Designing a nanobody against daunorubicin C-13 ketoreductase

The target is a bacterial daunorubicin C-13 ketoreductase: MKKVFITGSTTGLGFLEAKKLIADGNEVVLHARNEKKAQAVMQKLPGAKGIVVGDLSSMTDLKNIAQEVNDFGTFDSIIHNAGVYSNDQKTIFKVNVLAPYVLTALITKPKSLIYTSSGMHLGSHFTMDKIESGVNYSASKLLILLLTKAIARKWQIPSNAVDPGWVPTRMGGDGANDDLKLGYLTQVKLVEDNTDFSGKYFYHDNETHYDQRADDIKLQDELLQRLAEISDIQLP

The starting nanobody, numbered sequentially along its chain, is: DVQLQESGGGLVQAGGSLRLSCAASGSLSSFSSTGWWRQAPGKEREFVARISSGGYTRLADSVKGRFTISIDSAENTLALQMNRLKPEDTAVYYCFATSSGFYWGQGTQVTVSS

Predicted starting complex, target first:
């Protein structure tokens, strides 16, 4: 069916996305931060095609992740699901923004890209020259939306952002409830439904409003230039 | 179904070397990655090394510089070369493979005497 790579897929929404995509008959490659998490998730998801291990805050690991992902061949979809919410603004920048950029640049172009944003991006503040020293979570989610739209424009392949919303990932009983499905259903549909959506921002399966700065082409290009300078990696 | 069989374990003095091998019932090239974990008495199983189908390797910090993981595609075997062995390396060593699943071997004992 589809070949899919999902970052941050050992827990939470990434795990649920992977589980659903596997159950639907897709070939899914997982990502884990470390070997212990990798072994654990592969036991929980025996249908997964494989797993790539690396810390998204490490440039060395990002390069190795990309090389291993490329060894699986060309993907139909890549879901940049991994993210952190913390007070460590340098780590937020590295994981939520720099890692998706570096992986996008180094992995063979897929047929479709999905990035994870948040409604918290609205009205956020950042200074482009200072993003390497750190950004807060809200700013990181605007920056990833800028990246989403820049890729949509420059690569002419579907590139979309999803706000999964705030859904509890902890549950009693078996199976996913409907509220939890809202957090991952959009990503699954974007993979499976062969739509022509590109440059769009979704909340729970619907296009929704977003910060208009995301449409600013000059700002998109400034971000790409800054990320290339920080990483020493150009978009192909 | 995938079957994995380790060989090459044994007793060795500290500072010595051993080479473990793992044979698979199917082609090793069909797995996304293969590697080794180990379990010392009374401890949980811990990661040792992984090699991807493309040849990328990852080793645990405790064995970097001493252990080397490799695949011989012609002989369809996974190898773990273990040099400068320490008593702390004493464990049952399990090979593993990942594909549409996660598969373990039966394990081979490595005992490093002081």
């Amino acid at each position: 069916m589809k070949k899919v790579f999902i970052t941050g897929s050992t827990t939470g929404l990434g795990f649920l996305e992977a589980k659903k995509l596997i159950a639907d008959g897709n070939e899914v490659v997982l990502h884990a931060r470390n070997e212990k998490k990798a072994q654990a998730v592969m036991q929980k998801l025996p249908g997964a095609k494989g797993i790539v291990v690396g810390d998204l805050s490490s440039m060395t690991d990002l390069k190795n992740i990309a090389q291993e992902v490329n060894d699986f061949g060309t993907f139909d979809s890549i879901i940049h699901n991994a993210g952190v919410y913390s007070n460590d603004q340098k780590t937020i920048f590295k994981v939520n923004v720099l890692a998706p950029y570096v992986l996008t640049a180094l992995i063979t172009k897929p047929k479709s890209l999905i990035y994870t944003s948040s409604g918290m991006h609205l009205g956020s503040h950042f200074t482009m020259d200072k993003i390497e020293s750190g950004v807060n979570y809200s700013a990181s989610k605007l920056l990833i939306l800028l990246l989403t739209k820049a890729i949509a424009r420059k690569w002419q392949i579907p590139s979309n952002a999803v706000d999964p919303g705030w859904v509890p990932t902890r549950m009693g009983g078996d199976g996913a409830n409907d509220d939890l499905k809202l957090g991952y259903l959009t990503q699954v549909k974007l993979v499976e439904d062969n739509t022509d959506f590109s440059g769009k921002y979704f909340y729970h399966d619907n296009e929704t409003h977003y910060d208009q700065r995301a449409d600013d082409i000059k700002l998109q290009d400034e971000l790409l230039q800054r990320l290339a300078e920080i990483s020493d990696i150009q978009l192909p | 179904d995938v079957q994995l069989q380790e060989s090459g374990g044994g007793l060795v003095q500290a500072g010595g070397s051993l080479r473990l091998s793992c044979a698979a019932s199917g082609s090793l090239s069909s797995f996304s990655s293969t590697g080794w974990w180990r379990q010392a008495p009374g401890k949980e199983r811990e990661f040792v090394a992984r090699i991807s189908s493309g040849g990328y390797t990852r080793l645990a910090d405790s064995v970097k510089g001493r252990f080397t993981i490799s695949i011989d595609s012609a002989e369809n075997t996974l190898a773990l070369q273990m040099n400068r062995l320490k008593p702390e390396d004493t464990a049952v060593y399990y090979c593993f493979a990942t594909s549409s699943g996660f598969y373990w071997g039966q394990g081979t004992q490595v005992t490093v005497s002081s």

Every structure and binding change described here is computed, and none has been measured.

1. The first design combines S52N, Y56F and R58N in CDR2 with S100T in CDR3. S52 and Y56 rest on the target's E68, Y56 hydrogen-bonds to its N64, R58 forms salt bridges with its E35 and D61, and S100 grazes its P46–K49 loop. What is the predicted consequence for binding? It is greatly reduced, and the starting design remains the baseline. No reliable pose emerges. Losing a hydroxyl and a positive charge together may be costly on this acidic surface.

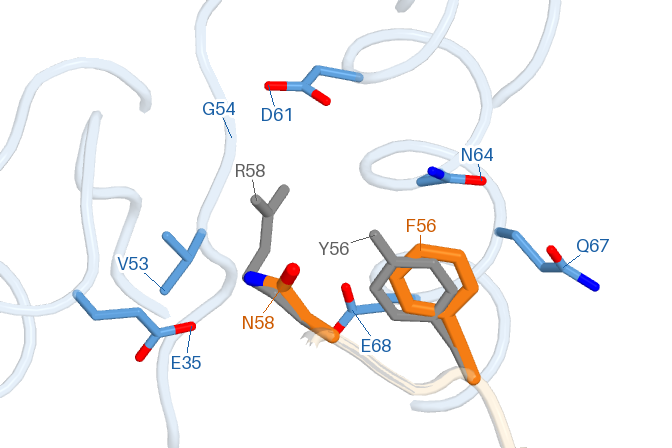
Y56F and R58N overlaid on the baseline pose near target E35, D61, N64 and E68, with old side chains gray, new ones orange and target residues blue. Throughout, dashed lines are the polar contacts of just the one model drawn; the text counts only contacts that most of the models share.

2. This design makes G54E, Y56R and F102I. G54 brushes the target's D71, Y56 lies on its N64 and E68, and F102 covers its Q39 and M42. Is the combination predicted to harm binding? Yes, and it is dropped. R56 bonds to target Q67 and D71, but R58 loses target D61 and I102 keeps only M42. E54 also sets a negative charge against D71, so repulsion and thinner packing are both plausible causes.

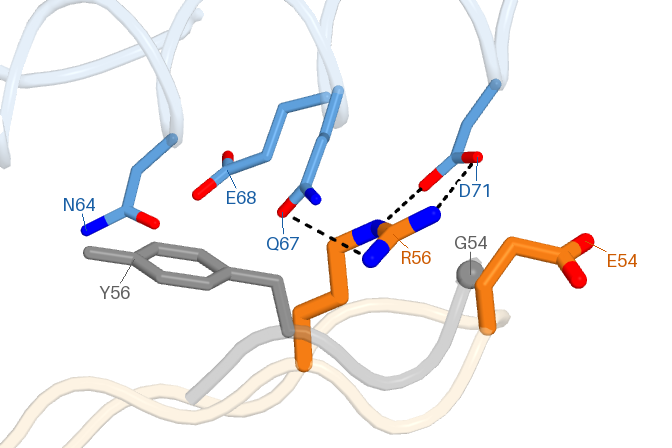
Y56R and G54E beside target N64, Q67, E68 and D71.

3. Here R50V and R58K accompany F102I. Both CDR2 arginines pair with the target's E35, while F102 sits against its Q39 and M42. Is predicted binding unchanged? No, it falls steeply, and the baseline stays. The complex has no dependable pose. Valine cannot replace the salt bridge from R50, a likely cost, though the other substitutions may contribute.

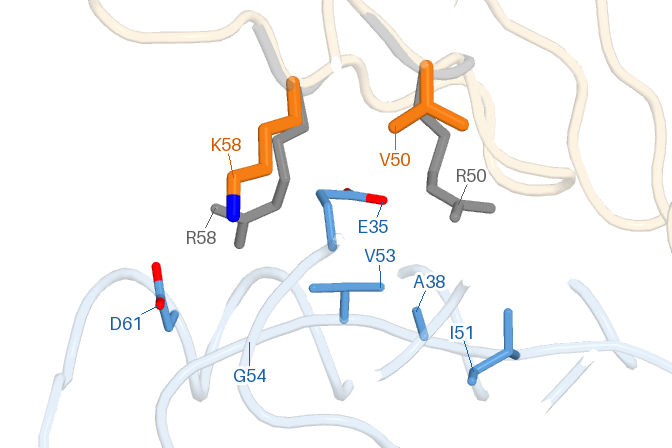
R58K and R50V overlaid on the baseline pose near target E35, V53 and D61.

4. T98I and S100P both alter CDR3, where T98 only skims the target's M42 and S100 its P46–K49 loop. What do they do to the modelled strength of the complex? They strengthen it, and this design becomes the baseline. I98 now packs against M42, P100 remains in light contact, and binder R50 gains a salt bridge to target E68. Isoleucine probably suits the greasy methionine, and proline may stiffen CDR3, but their shares cannot be separated.

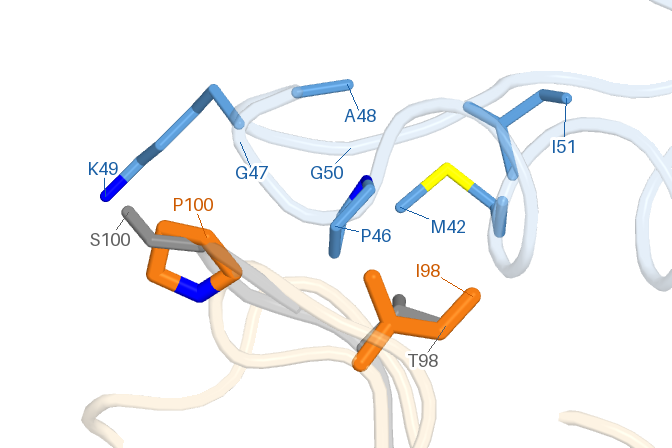
S100P and T98I beside target M42 and the P46–K49 loop.

5. Next come Y56R and R58H. Y56 contacts the target's N64 and E68, and R58 its E35 and V53. Which way is affinity expected to shift? Neither way appreciably, so the baseline is kept. R56 hydrogen-bonds to target Q67 and forms a salt bridge with D71, while H58 makes no lasting contact. The new charge pair may offset the lost one with E35.

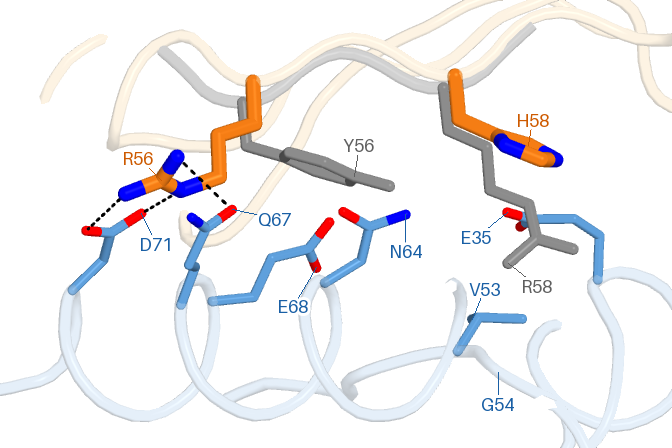
Y56R and R58H near target E35, V53, Q67 and D71.

6. This design joins S32R in CDR1 to Y56W and P100A. S32 leans on the target's F72, Y56 on its N64 and E68, and P100 lightly on its P46–K49 loop. How does predicted binding respond? It drops sharply, and the substitutions are discarded. No trustworthy pose is found. The larger side chains at 32 and 56 may crowd the interface, and alanine may loosen CDR3.

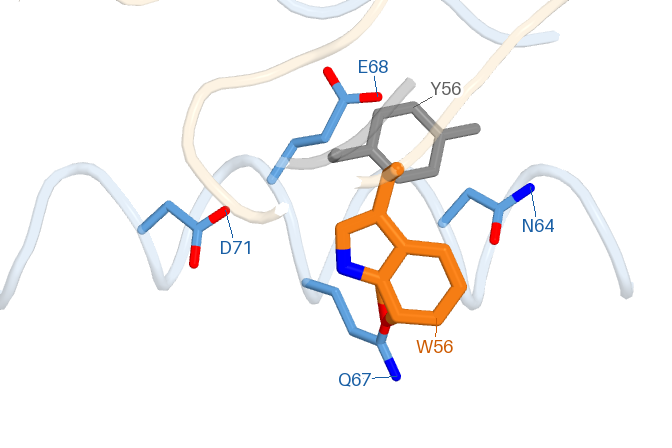
Y56W near target N64, Q67, E68 and D71.

7. Now R50P, S52N, I98V and F102M arrive together. R50 bridges the target's E35 and E68, S52 grazes its E68 and D71, and I98 and F102 share its M42. Are they deleterious to modelled binding? Yes, severely, so the baseline holds. The pose becomes uncertain. Proline removes the charge at 50 and may distort the strand, while valine and methionine offer less bulk against M42.

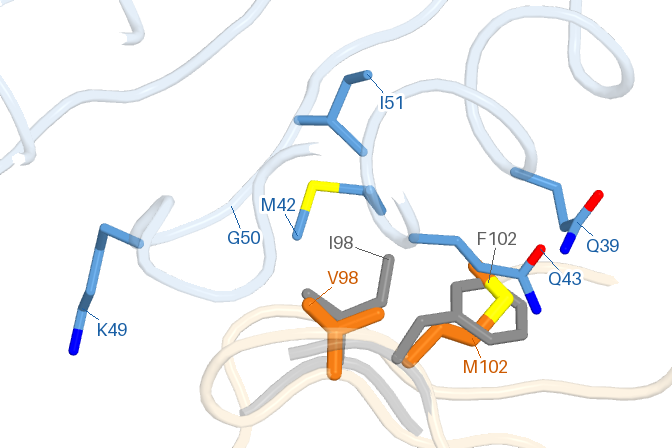
F102M and I98V overlaid on the baseline pose near target Q39, M42 and Q43.

8. G101L and F102Y change neighbours in CDR3. The backbone of G101 hydrogen-bonds to that of the target's P46, and F102 lies across its Q39 and M42. Does predicted binding stay the same? No, it goes far down, and neither is kept. There is no convincing pose to inspect. The backbone bond may depend on glycine's small size and flexibility, though the added hydroxyl at 102 could also interfere.

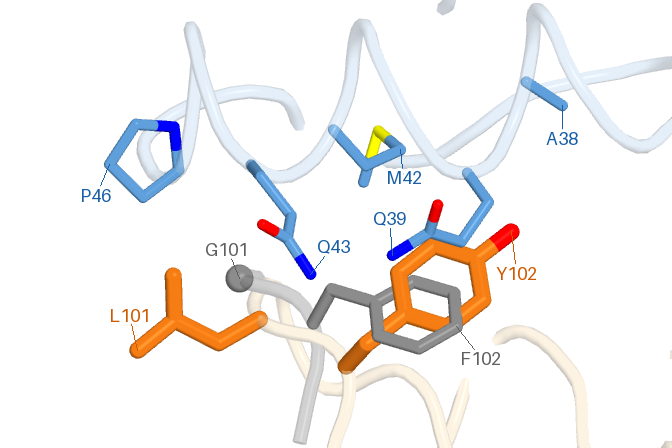
F102Y and G101L near target Q39, M42 and P46.

9. F102T alone replaces the ring that covers the target's Q39 and M42. What happens to the computed strength of the complex? It weakens, and phenylalanine stays. T102 hardly reaches M42 and loses Q39, while binder Y56 shifts its packing from target N64 to D71. This single substitution suggests that a small polar side chain leaves too much of the helix uncovered.

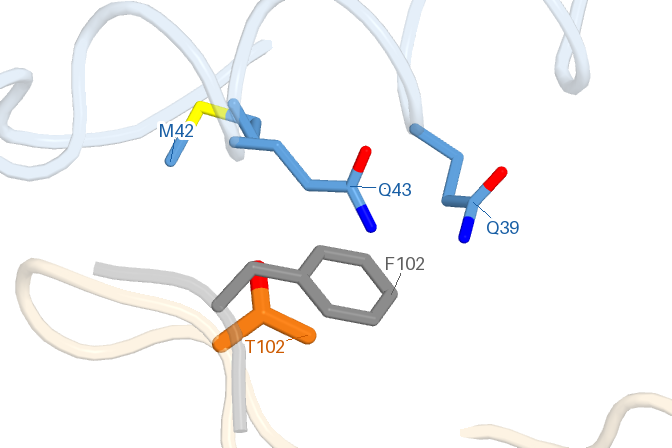
F102T beside target Q39, M42 and Q43.

10. This design pairs S32M with G54D. S32 touches the target's F72, and G54 just reaches its D71. In which direction does predicted affinity move? Steeply downward, leaving the baseline in place. The nanobody finds no reliable pose. Methionine may be too long for position 32, and aspartate at 54, like the earlier glutamate, may repel D71.

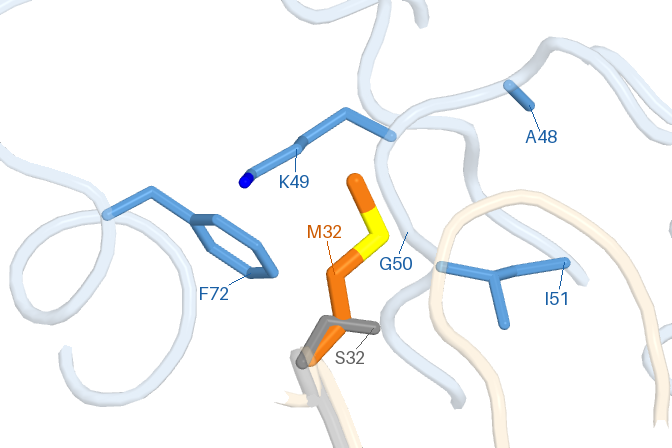
S32M overlaid on the baseline pose near target K49, I51 and F72.

11. Y56H is made alone, replacing the tyrosine that hydrogen-bonds to the target's N64 and packs on its N64 and E68. What is the expected effect on binding? It is enhanced, giving a new baseline. H56 lies against target Q67 and E68 and hydrogen-bonds to D71, although binder R50 loses E68. A compact polar ring seems to fit this stretch of helix in the present design.

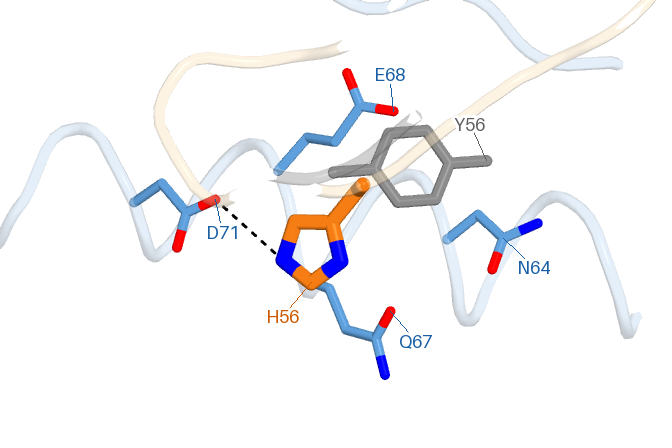
Y56H beside target N64, Q67, E68 and D71.

12. S33Q in CDR1 comes with R58K. S33 has no stable contact, whereas R58 forms salt bridges with the target's E35 and D61. Is this pair predicted to be harmful? Yes, markedly, and it is set aside. Q33 and S32 hydrogen-bond to the target backbone at I51 and K49, and R50 regains target E68. However, K58 only grazes target E35 and V53, and H56 slips off E68. With gains beside the losses, the contacts do not explain so large a fall.

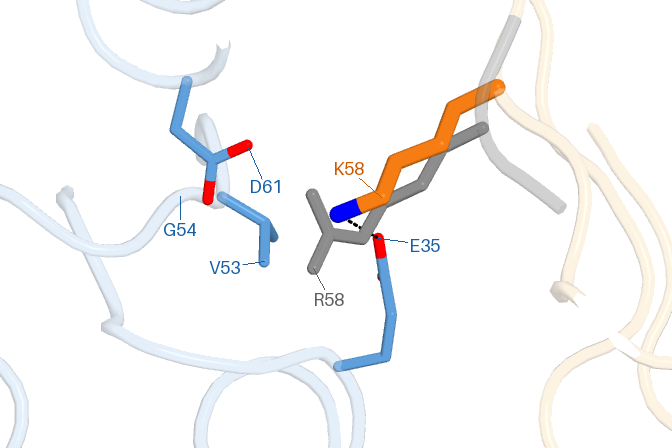
R58K near target E35, V53 and D61.

13. This design combines S33Q, H56Y and F102W. S33 lacks a steady partner, H56 meets the target's Q67, E68 and D71, and F102 its Q39 and M42. Do they leave modelled binding unchanged? No, it rises, and all three enter the baseline. Q33 hydrogen-bonds to the target's I51 backbone and E68 side chain and packs on F72. Y56 spans target Q67, E68 and D71 and bonds to the N64 backbone, while W102 covers Q39 and M42. Glutamine's reach and tryptophan's broad face may both help, and the result does not show that tyrosine itself beats histidine.

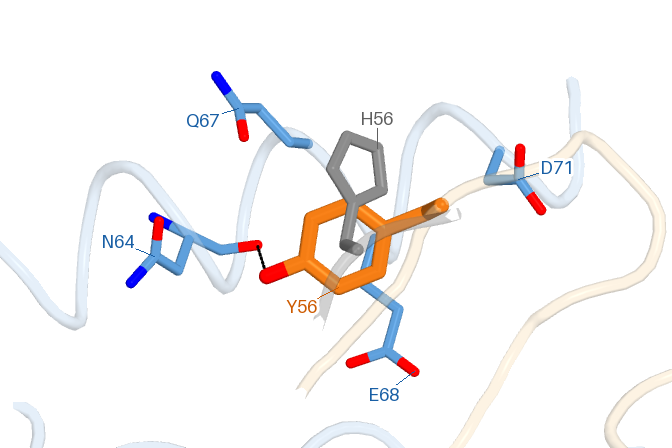
H56Y beside target N64, Q67, E68 and D71.

14. Q33L, Y56H and P100L follow. Q33 bonds to the target's I51 and E68, Y56 lies along its Q67, E68 and D71, and P100 rests on its G47. What do they do to the predicted strength of the complex? They weaken it greatly, so the baseline stands. L33 merely packs on target I51, L100 meets K49, and H56 bonds to Q67 without reaching D71. Since histidine helps when introduced alone, the lost glutamine hydrogen bonds or the lost proline are likelier causes.

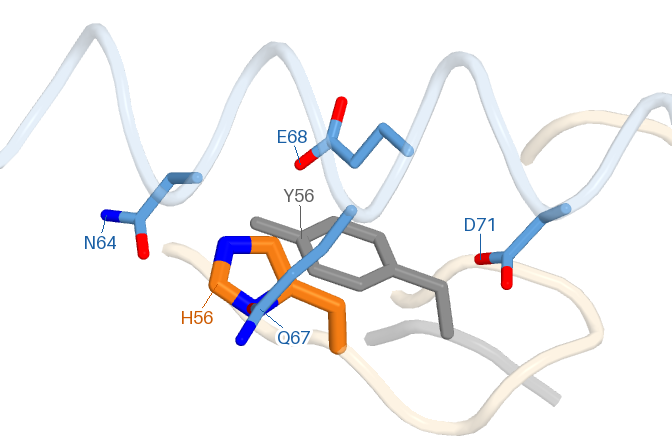
Y56H beside target N64, Q67, E68 and D71.

15. This design makes S32T, S53P, R58K and S99K. S32 bonds to the backbone of the target's K49, S53 grazes its D71, R58 contacts its E35 and V53, and S99 has no regular partner. Which way should computed affinity move? Upward, and all four are carried forward. T32 keeps the backbone bond and joins P53 against target F72, while binder G54 gains a backbone bond to target D71. K58 retains the E35 salt bridge, and K99 makes no steady contact. Closer packing around F72 is a plausible reason, though no substitution is tested alone.

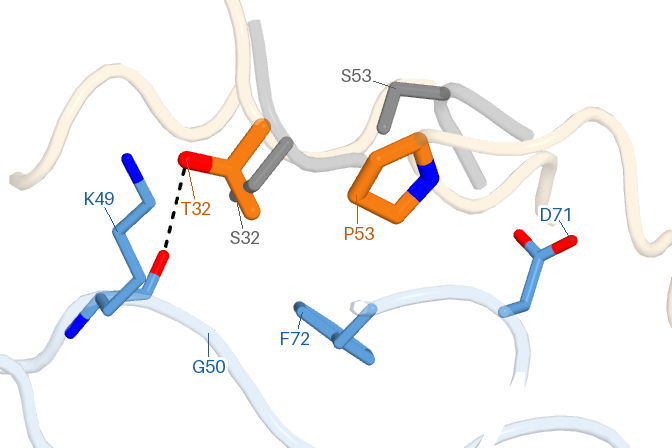
S32T and S53P beside target K49, G50, D71 and F72.

The best design overall carries S32T, S33Q, S53P, R58K, T98I, S99K, S100P and F102W, with tyrosine restored at 56. It has a confidently modelled interface and is predicted to bind far better than the starting nanobody.

Its sequence is: DVQLQESGGGLVQAGGSLRLSCAASGSLSSFTQTGWWRQAPGKEREFVARISPGGYTKLADSVKGRFTISIDSAENTLALQMNRLKPEDTAVYYCFAIKPGWYWGQGTQVTVSS

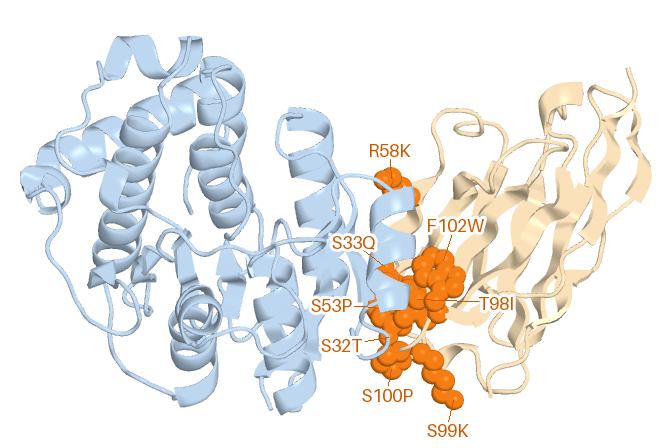
The whole final complex, with the target pale blue, the binder pale orange and side chains that differ from the start as orange spheres.

The predictions favor positive charge facing the target's E35 and E68, supplied by binder R50 and supported by arginine or, in some combinations, lysine at 58. Along the target's N64–D71 helix, they favor a polar ring at 56, either tyrosine or histidine, with S52, G54 and G55 providing hydrogen bonds. Near target K49, I51 and F72, they favor serine or threonine at 32, glutamine at 33 and a compact proline at 53.

Against target Q39 and M42, the models prefer hydrophobic bulk: isoleucine at 98 and phenylalanine or tryptophan at 102. P100 and G101 fit the target's P46–K49 loop, while framework W37, F47 and W104 pack around target E35 and Q39, and framework E44 pairs with target K36.

The clearest thing to avoid is a small polar residue at 102. The predictions also disfavor losing R50, acidic residues at 54, long side chains at 32 and leucine at 33 or 101, although each of those warnings comes from designs with several substitutions.